Reading a nanobody interface with a DUF1934 protein

The binder covers a largely hydrophobic surface of beta strands, edged by loops and acidic side chains, on a DUF1934 domain-containing protein from Bacillota. It is a 122-residue nanobody with three binding loops, CDR1 to CDR3. All structures and outcomes here come from computation, and no affinity has been measured.

Target sequence: MRKDVQVSVLGILNAGGGPEAILTRTTGICSPQGGGCQVSYWELDEHGNVTDNRLFLSQTEIRLDRSGAISGSFRFMPGERTKALYRTPFGEIGFLAETESCTMEADGNGLEARLEYRLYEGGRLFSQNILSVRIKEDGMAGPVLDHTTRRNHI

Starting binder: QVQLVESGGGLVQAGGSLRLSCAASGRTNGILVMGWFRQAPGKERDIVAAIFNAGGRIYYADSVKGRFTISRDNAKNTVYLQMNSLKPEDTAVYYCNAISQGSGPFSFRQSWGQGTQVTVSS

A model of the two together, with the target as the first chain:
């Protein structure tokens, strides 16, 4: 069953200059799949270009597919080194992702996933990353006396 | 946030040389690739050359191979484009571009410079 959701992503990146954190909040659609959830959402960059994201969150792995000016796929599995390829206007950039931890917990209020990983480019450590993703069902602002099913969409 | 400033453009006769510079500032540690595009009047912006963070891997468009050399000074966060044996068809606005890893959900971002004019007279 597809649900409108609020998507919050906190990313912490350290590429050698100290940690940098960015919080992104947006809306998306969550579709339950097997042992996890597939979340579709889009982003606008500062130039107005759209990036479509399809994020799969589960107890054992996290996958991301991005499509836009920069496209690519990542797969994160604890204890594994996985290959990722980003397509850019200059050509392709290859990473090796080493997943340190990947957890997902669900409760009555939604889903929370946490990912710790390192990216290697050309055999050298490029960045150390922490990603916290929170998914909450949309439209629960409080009691609505007449009905509970109407939604605003992008 | 990454800012890019180009310099080194100008007017030169065919067969001459120019050296472009692109200085990066701001949050430069996450830069994965820097390079050059060019746009001639009435045409789309085309890739010219790029230098990647890993191993110094380099890309050149076929039209500039053997004539142009891209290089990087990591201490200055600056990329250079040495343009030799210039032809009138190299006339364009040259733009620096950088792609960096952001900290959002696997986010990557492009940064563009303001452009520098290169005019090659016959």
């Amino acid at each position: 069953m597809r649900k409108d959701v609020q998507v919050s992503v906190l990313g912490i990146l350290n590429a050698g200059g100290g940690p940098e954190a960015i919080l992104t909040r947006t809306t998306g659609i969550c579709s339950p799949q097997g042992g996890g959830c597939q979340v579709s959402y889009w982003e606008l960059d500062e130039h107005g270009n759209v990036t479509d994201n399809r994020l799969f969150l589960s107890q054992t792995e996290i996958r991301l597919d991005r499509s836009g000016a920069i496209s690519g796929s990542f797969r994160f599995m604890p204890g594994e080194r996985t290959k990722a390829l980003y397509r850019t206007p200059f050509g392709e950039i290859g990473f090796l992702a080493e997943t340190e931890s990947c957890t997902m917990e669900a409760d009555g209020n939604g889903l929370e996933a946490r990912l710790e990983y390192r990216l290697y480019e050309g055999g050298r450590l490029f960045s150390q990353n922490i990603l916290s993703v929170r998914i909450k069902e949309d439209g629960m602002a409080g009691p609505v006396l007449d009905h509970t099913t109407r939604r605003n969409h992008i | 946030q990454v800012q890019l400033v180009e310099s080194g453009g100008g007017l030169v006769q065919a067969g001459g040389s120019l050296r472009l510079s692109c200085a990066a500032s701001g949050r430069t540690n996450g830069i994965l690739v820097m390079g050059w595009f060019r746009q001639a009047p009435g045409k789309e912006r085309d890739i010219v050359a790029a230098i990647f963070n890993a191993g110094g891997r380099i890309y050149y468009a076929d039209s500039v191979k053997g004539r142009f050399t891209i290089s990087r000074d990591n201490a200055k966060n600056t990329v250079y484009l040495q343009m030799n044996s210039l032809k009138p068809e190299d006339t364009a606005v040259y733009y620096c571009n950088a792609i960096s890893q952001g900290s959002g959900p696997f986010s990557f971002r492009q940064s563009w410079g303001q452009g520098t004019q290169v005019t090659v007279s016959s």

Numbering runs sequentially along each chain, without an antibody scheme. Each round makes swaps in the binder and compares the result with the working design, the best so far.

1. What follows from N29I and R57K? CDR1's Asn29 rests on target Ala15, Gly16 and Gly17, while CDR2's Arg57 hydrogen-bonds to the target's Glu92 backbone. Prediction: binding is reduced, and the starting binder stays. Ile29 keeps only Ala15, and Lys57 finds no lasting partner. The bulkier, branched isoleucine may suit this glycine-rich loop poorly, but neither swap is tested alone.

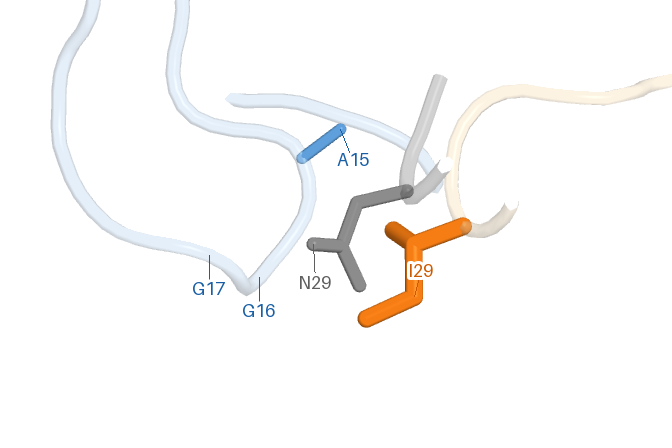
N29I beside target Ala15, Gly16 and Gly17, with the old side chain gray, the new one orange and target residues blue. Here and below, any dashes link polar atoms that lie close in one sampled model; the text counts only contacts that most of the models share.

2. CDR1's Leu32 touches target Ile93, Phe95 and Phe126, and CDR3's Phe108 touches target Ile70, Tyr86 and Phe95. How do L32T and F108H fare? Prediction: the pair reduces binding and is dropped. Thr32 keeps the same neighbors; His108 hydrogen-bonds to Tyr86 but loses Phe95. Added polarity probably suits this oily patch poorly.

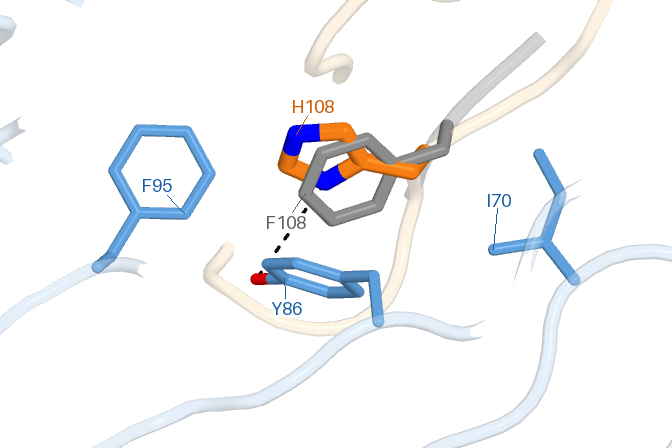
F108H with target Ile70, Tyr86 and Phe95.

3. What about F52L and R57E in CDR2? Phe52 lies against target Phe90 and Ile93, and Arg57 bonds to the target's Glu92 backbone. Prediction: binding is essentially unchanged, so neither is kept. Leu52 trades Phe90 for target Glu121, and Glu57 makes no stable contact. New bonds from the CDR2 backbone to target Glu121 and Arg124 may compensate.

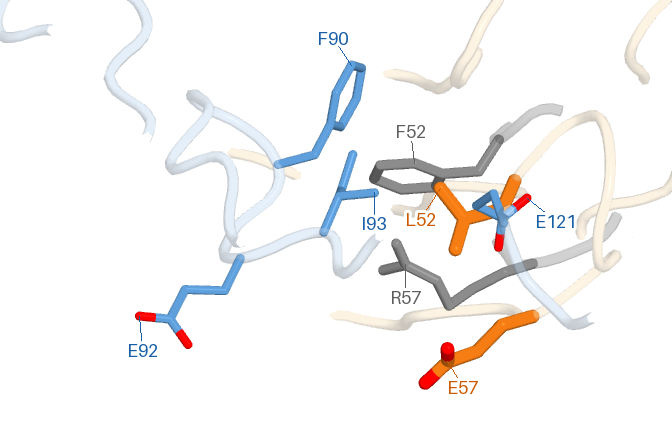
F52L and R57E near target Phe90, Glu92, Ile93 and Glu121.

4. In CDR1, Arg27 forms a salt bridge with target Glu20, and Gly35 grazes target Phe90. What do R27K and G35E do? Prediction: binding is greatly reduced, and both are discarded. Lys27 bonds to the target's Gly18 backbone instead. The binder repositions, Glu35 meets Phe90, and binder Val33, Ala50 and Asn97 lose that ring. A charged side chain crowding its pocket is a plausible cause.

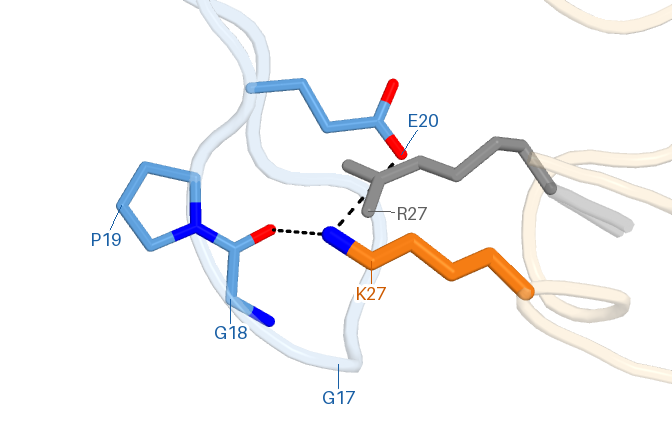
R27K near target Gly17, Gly18, Pro19 and Glu20.

5. How do L32Y and F52H compare? Leu32 contacts target Ile93, Phe95 and Phe126; Phe52 contacts target Phe90 and Ile93. Prediction: a large reduction in binding leaves the working design in place. Tyr32 loses Ile93, His52 only skims the surface, and CDR2's hydrogen bonds to target Glu92 and Glu121 disappear. The more polar rings probably fit poorly around Ile93.

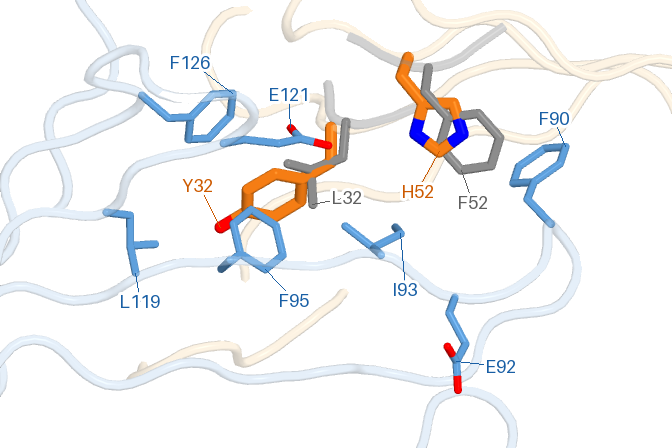
L32Y and F52H with target Phe90, Ile93, Phe95, Glu121 and Phe126.

6. CDR2's Tyr59 brushes target Phe90, and CDR3's Gly104 brushes target Val9, Ile22 and Thr24. What comes of Y59T and G104Y? Prediction: binding stays about level, and neither is adopted. Thr59 remains peripheral. Tyr104 settles against Val9 and Thr24 and hydrogen-bonds to target Tyr41, yet these contacts bring no net benefit.

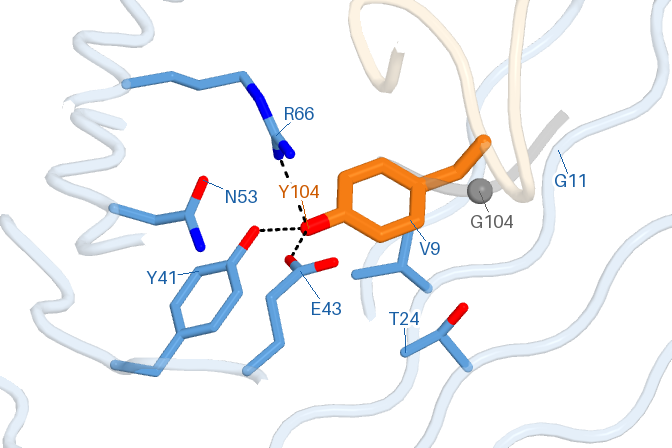
G104Y with target Val9, Thr24 and Tyr41.

7. What does G30I do in CDR1, where Gly30 lightly touches target Ala15 and Phe126? Prediction: with binding about unchanged, glycine stays. Ile30 only grazes those residues and target Leu13, apparently burying too little of itself to matter.

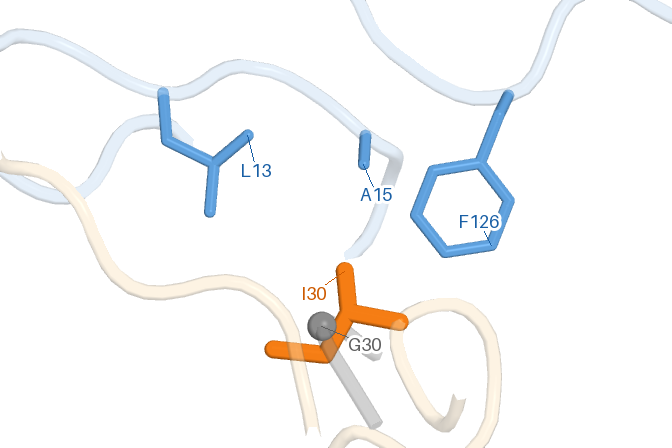
G30I near target Leu13, Ala15 and Phe126.

8. What happens with F52E and F108I? Phe52 meets target Phe90 and Ile93, while Phe108 meets target Ile70, Tyr86 and Phe95. Prediction: binding is sharply reduced, so the pair is set aside. Glu52 sits near target Glu121, where like charges probably repel. Ile108 gains a backbone bond to target Arg66 but loses Phe95. Either swap could contribute.

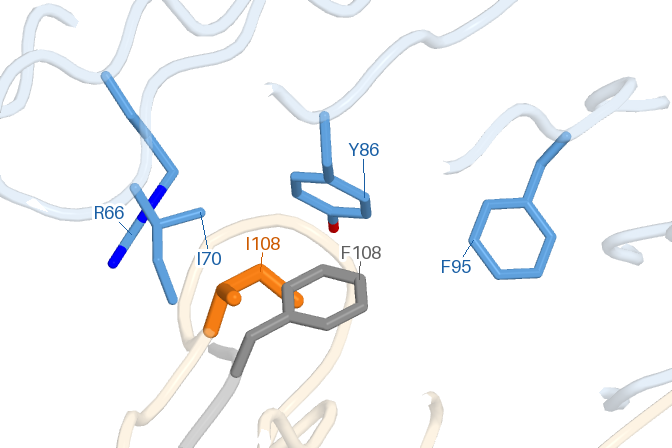
F108I with target Arg66, Ile70, Tyr86 and Phe95.

9. CDR3's Phe106 nestles among target Leu64, Phe76, Leu115, Tyr117 and Leu131, its backbone bonded to target Tyr86. What is the effect of F106Y? Prediction: binding is about the same, and the swap is not retained. Tyr106 keeps the backbone bond and lies against target Leu64, Phe74, Phe76 and Leu119, apparently exchanging comparable hydrophobic contacts.

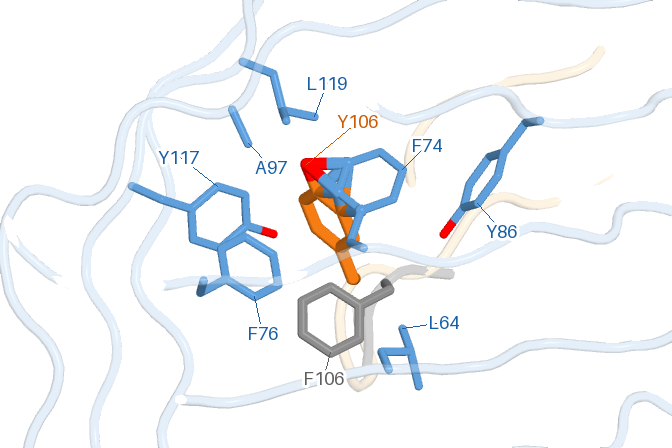
F106Y among target Leu64, Phe74, Phe76, Tyr86 and Leu119.

10. How does the binder respond to F52V and G104V? Phe52 rests on target Phe90 and Ile93; Gly104 skims target Val9, Ile22 and Thr24. Prediction: reduced binding rules out the pair. Val52 reaches only target Glu121, and Val104 just brushes Val9. Valine may be too short at 52 to cover Ile93.

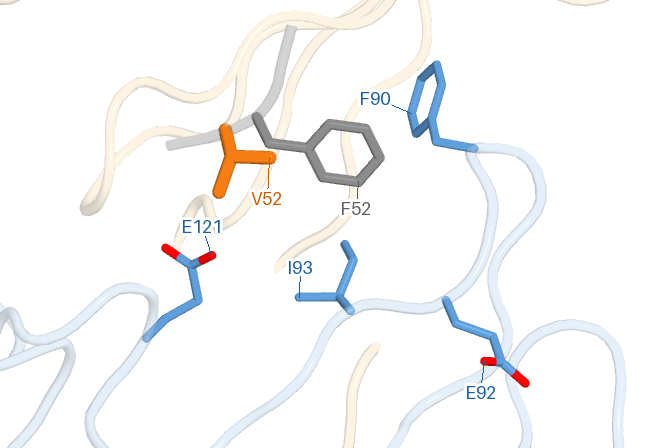
F52V near target Phe90, Glu92, Ile93 and Glu121.

11. Leu32 touches target Ile93, Phe95 and Phe126, while CDR3's Pro105 touches target Val9 and Tyr41 and bonds through its backbone to target Arg66. What do L32P and P105N bring? Prediction: binding is improved, and both enter the working design. Pro32 keeps leucine's partners. Asn105 contacts target Leu131 and makes a backbone bond to target Tyr117, while binder Phe108 gains Ile93 and Phe126. Removing proline may let CDR3 settle differently, though the credit cannot be divided.

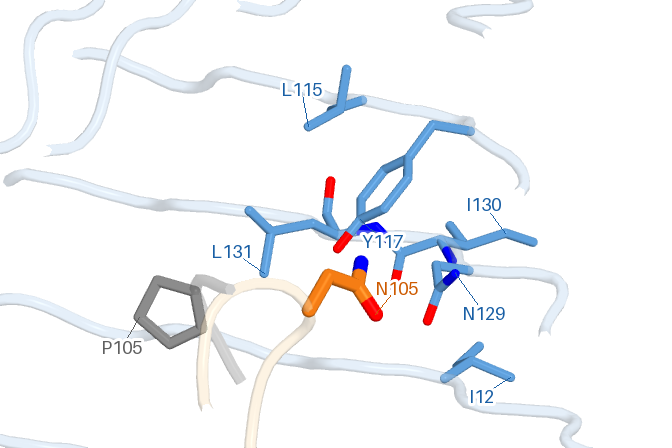
P105N near target Tyr117, Asn129 and Leu131, with the old binder laid onto the new pose.

12. What of Q110D and S111V in CDR3? Gln110 lies against target Ile70 and Pro89; Ser111 has no regular partner. Prediction: binding is reduced, and the working design stands. Asp110 keeps Pro89 but approaches target Asp45, suggesting repulsion. Val111 stays unengaged, and binder Phe108 loses target Ile70 and Ile93.

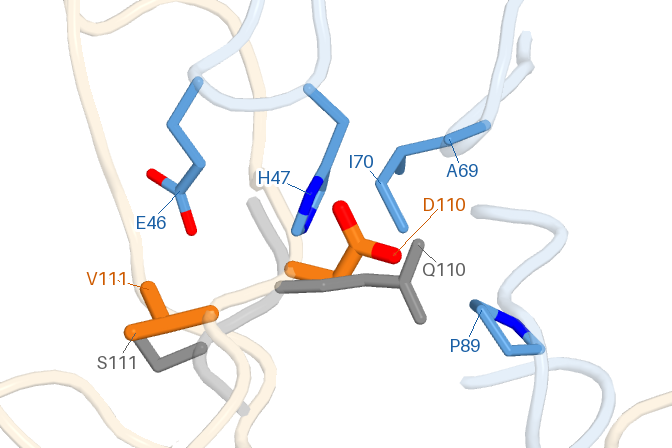
Q110D and S111V near target Glu46, Ile70 and Pro89.

13. Phe52 contacts target Phe90 and Ile93, and CDR3's Ser103 contacts target Ile22. How do F52I and S103W turn out? Prediction: the pair greatly reduces binding and is rejected. Ile52 keeps only Ile93, Trp103 still meets Ile22, and binder Phe108 loses Ile93. Leucine also lost Phe90 in round 3 without a net penalty, so that loss alone cannot explain the drop.

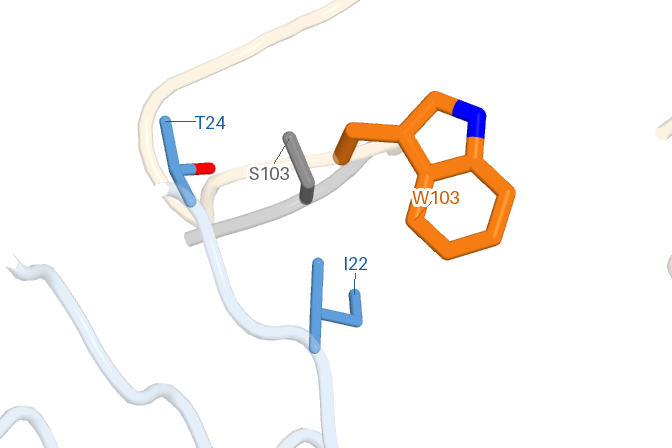
S103W with target Ile22 and Thr24.

14. What does R27V do, given Arg27's salt bridge to target Glu20? Prediction: binding is roughly unchanged, and arginine remains. Val27 has no lasting contact, but the binder shifts, bringing its Thr28 to target Gly17 and its Asn105 to target Ile22. The bridge seems dispensable, which points toward G35E as the likelier problem in round 4.

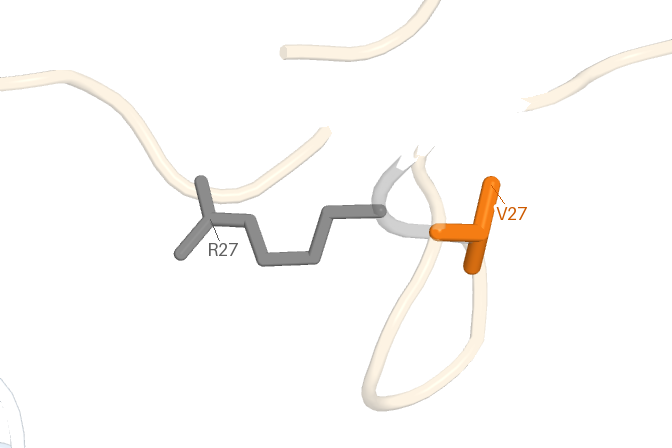
R27V, with the old binder laid onto the new pose and no target residue close enough to draw.

15. CDR3's Gln101 touches target Leu13 and hydrogen-bonds to target Ser127 and Asn129. Phe108 now spans target Ile70, Tyr86, Ile93, Phe95 and Phe126. What results from Q101M and F108V? Prediction: binding is reduced, and this pair goes no further. Met101 gives up the bonds and meets Tyr86, Phe95 and Phe126. Val108 keeps only Ile70 and Tyr86, probably too small to replace the ring.

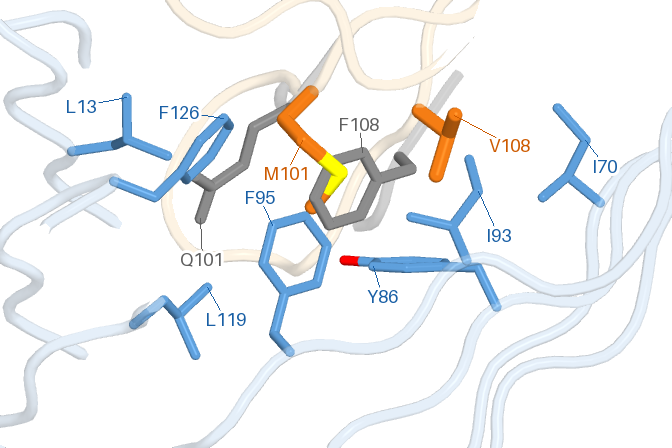
Q101M and F108V with target Leu13, Ile70, Tyr86, Phe95 and Phe126.

16. What changes with G102V in CDR3, where Gly102 grazes target Leu13 and Ile22? Prediction: improved binding carries Val102 into the working design. Its own contacts remain light, but binder Gly104 gains a backbone bond to target Tyr117, and binder Phe106 exchanges target Leu55 and Leu64 for Phe74 and Ala84. Valine may act by restricting the loop's shape.

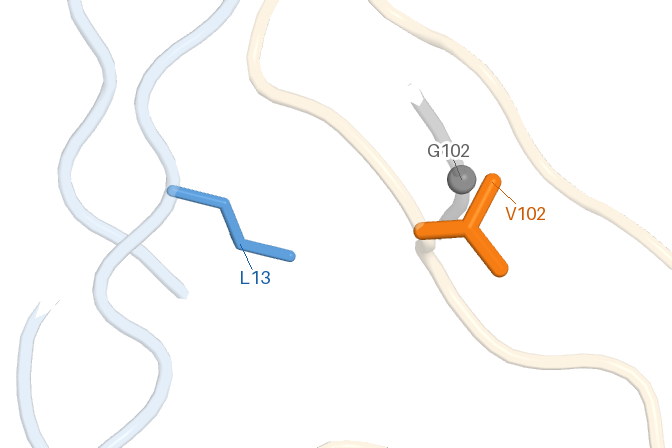
G102V beside target Leu13.

17. What happens when Q101M accompanies F106G? Gln101 touches target Leu13 and bonds to target Ser127 and Asn129. Phe106 lies among target Phe74, Phe76, Ala84, Tyr86, Tyr117 and Leu119, its backbone bonded to both tyrosines. Prediction: binding is improved, and both swaps are kept. Met101 rests against target Leu13, Leu119 and Phe126, while Gly106 makes backbone bonds to target Arg66 and Tyr86. Methionine's hydrophobic fit and glycine's flexibility may outweigh the lost ring, though neither is tested alone.

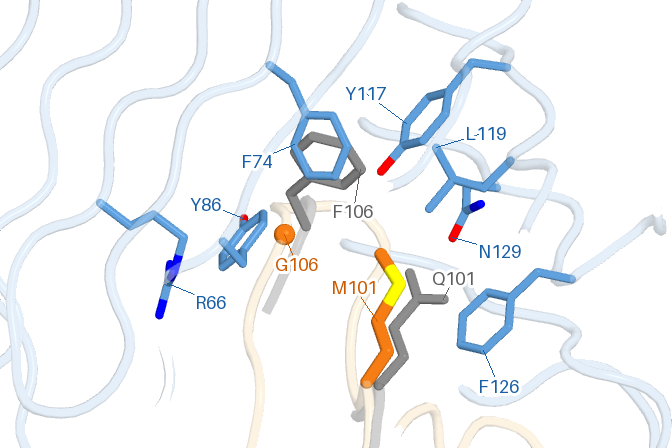
F106G and Q101M with target Arg66, Tyr86, Leu119 and Phe126.

The best design overall carries L32P, Q101M, G102V, P105N and F106G. Its predicted binding is greatly improved over the start, with a confidently modelled interface.

Final binder: QVQLVESGGGLVQAGGSLRLSCAASGRTNGIPVMGWFRQAPGKERDIVAAIFNAGGRIYYADSVKGRFTISRDNAKNTVYLQMNSLKPEDTAVYYCNAISMVSGNGSFRQSWGQGTQVTVSS

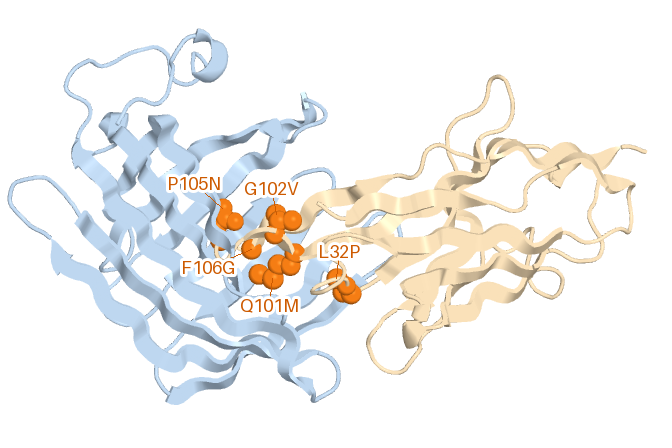
The final complex, with the target pale blue, the binder pale orange and side chains that differ from the start as orange spheres.

For this target, the predictions favor hydrophobic cover supported by backbone hydrogen bonds. Target Phe90 sits among binder Val33, Phe37, Ile47, Ala50, Phe52, Asn97 and Ile99, with glycine leaving room at 35. The target's Ile93 and Phe95 patch suits compact, nonpolar proline at binder position 32 and phenylalanine at 108. Every pair replacing Phe108 loses Phe95 and reduces predicted binding. Phenylalanine is also the safest choice at 52, although leucine is tolerated alongside R57E.

In CDR3, the predictions favor methionine at 101 when paired with glycine at 106, valine at 102 and asparagine at 105, with the loop's backbone bonded to target Arg66, Tyr86 and Tyr117. They argue against crowding target Phe90, putting polar rings on the hydrophobic patch, or placing acidic side chains near target Glu121 and Asp45. Most of these cautions come from paired swaps, so they remain inferences.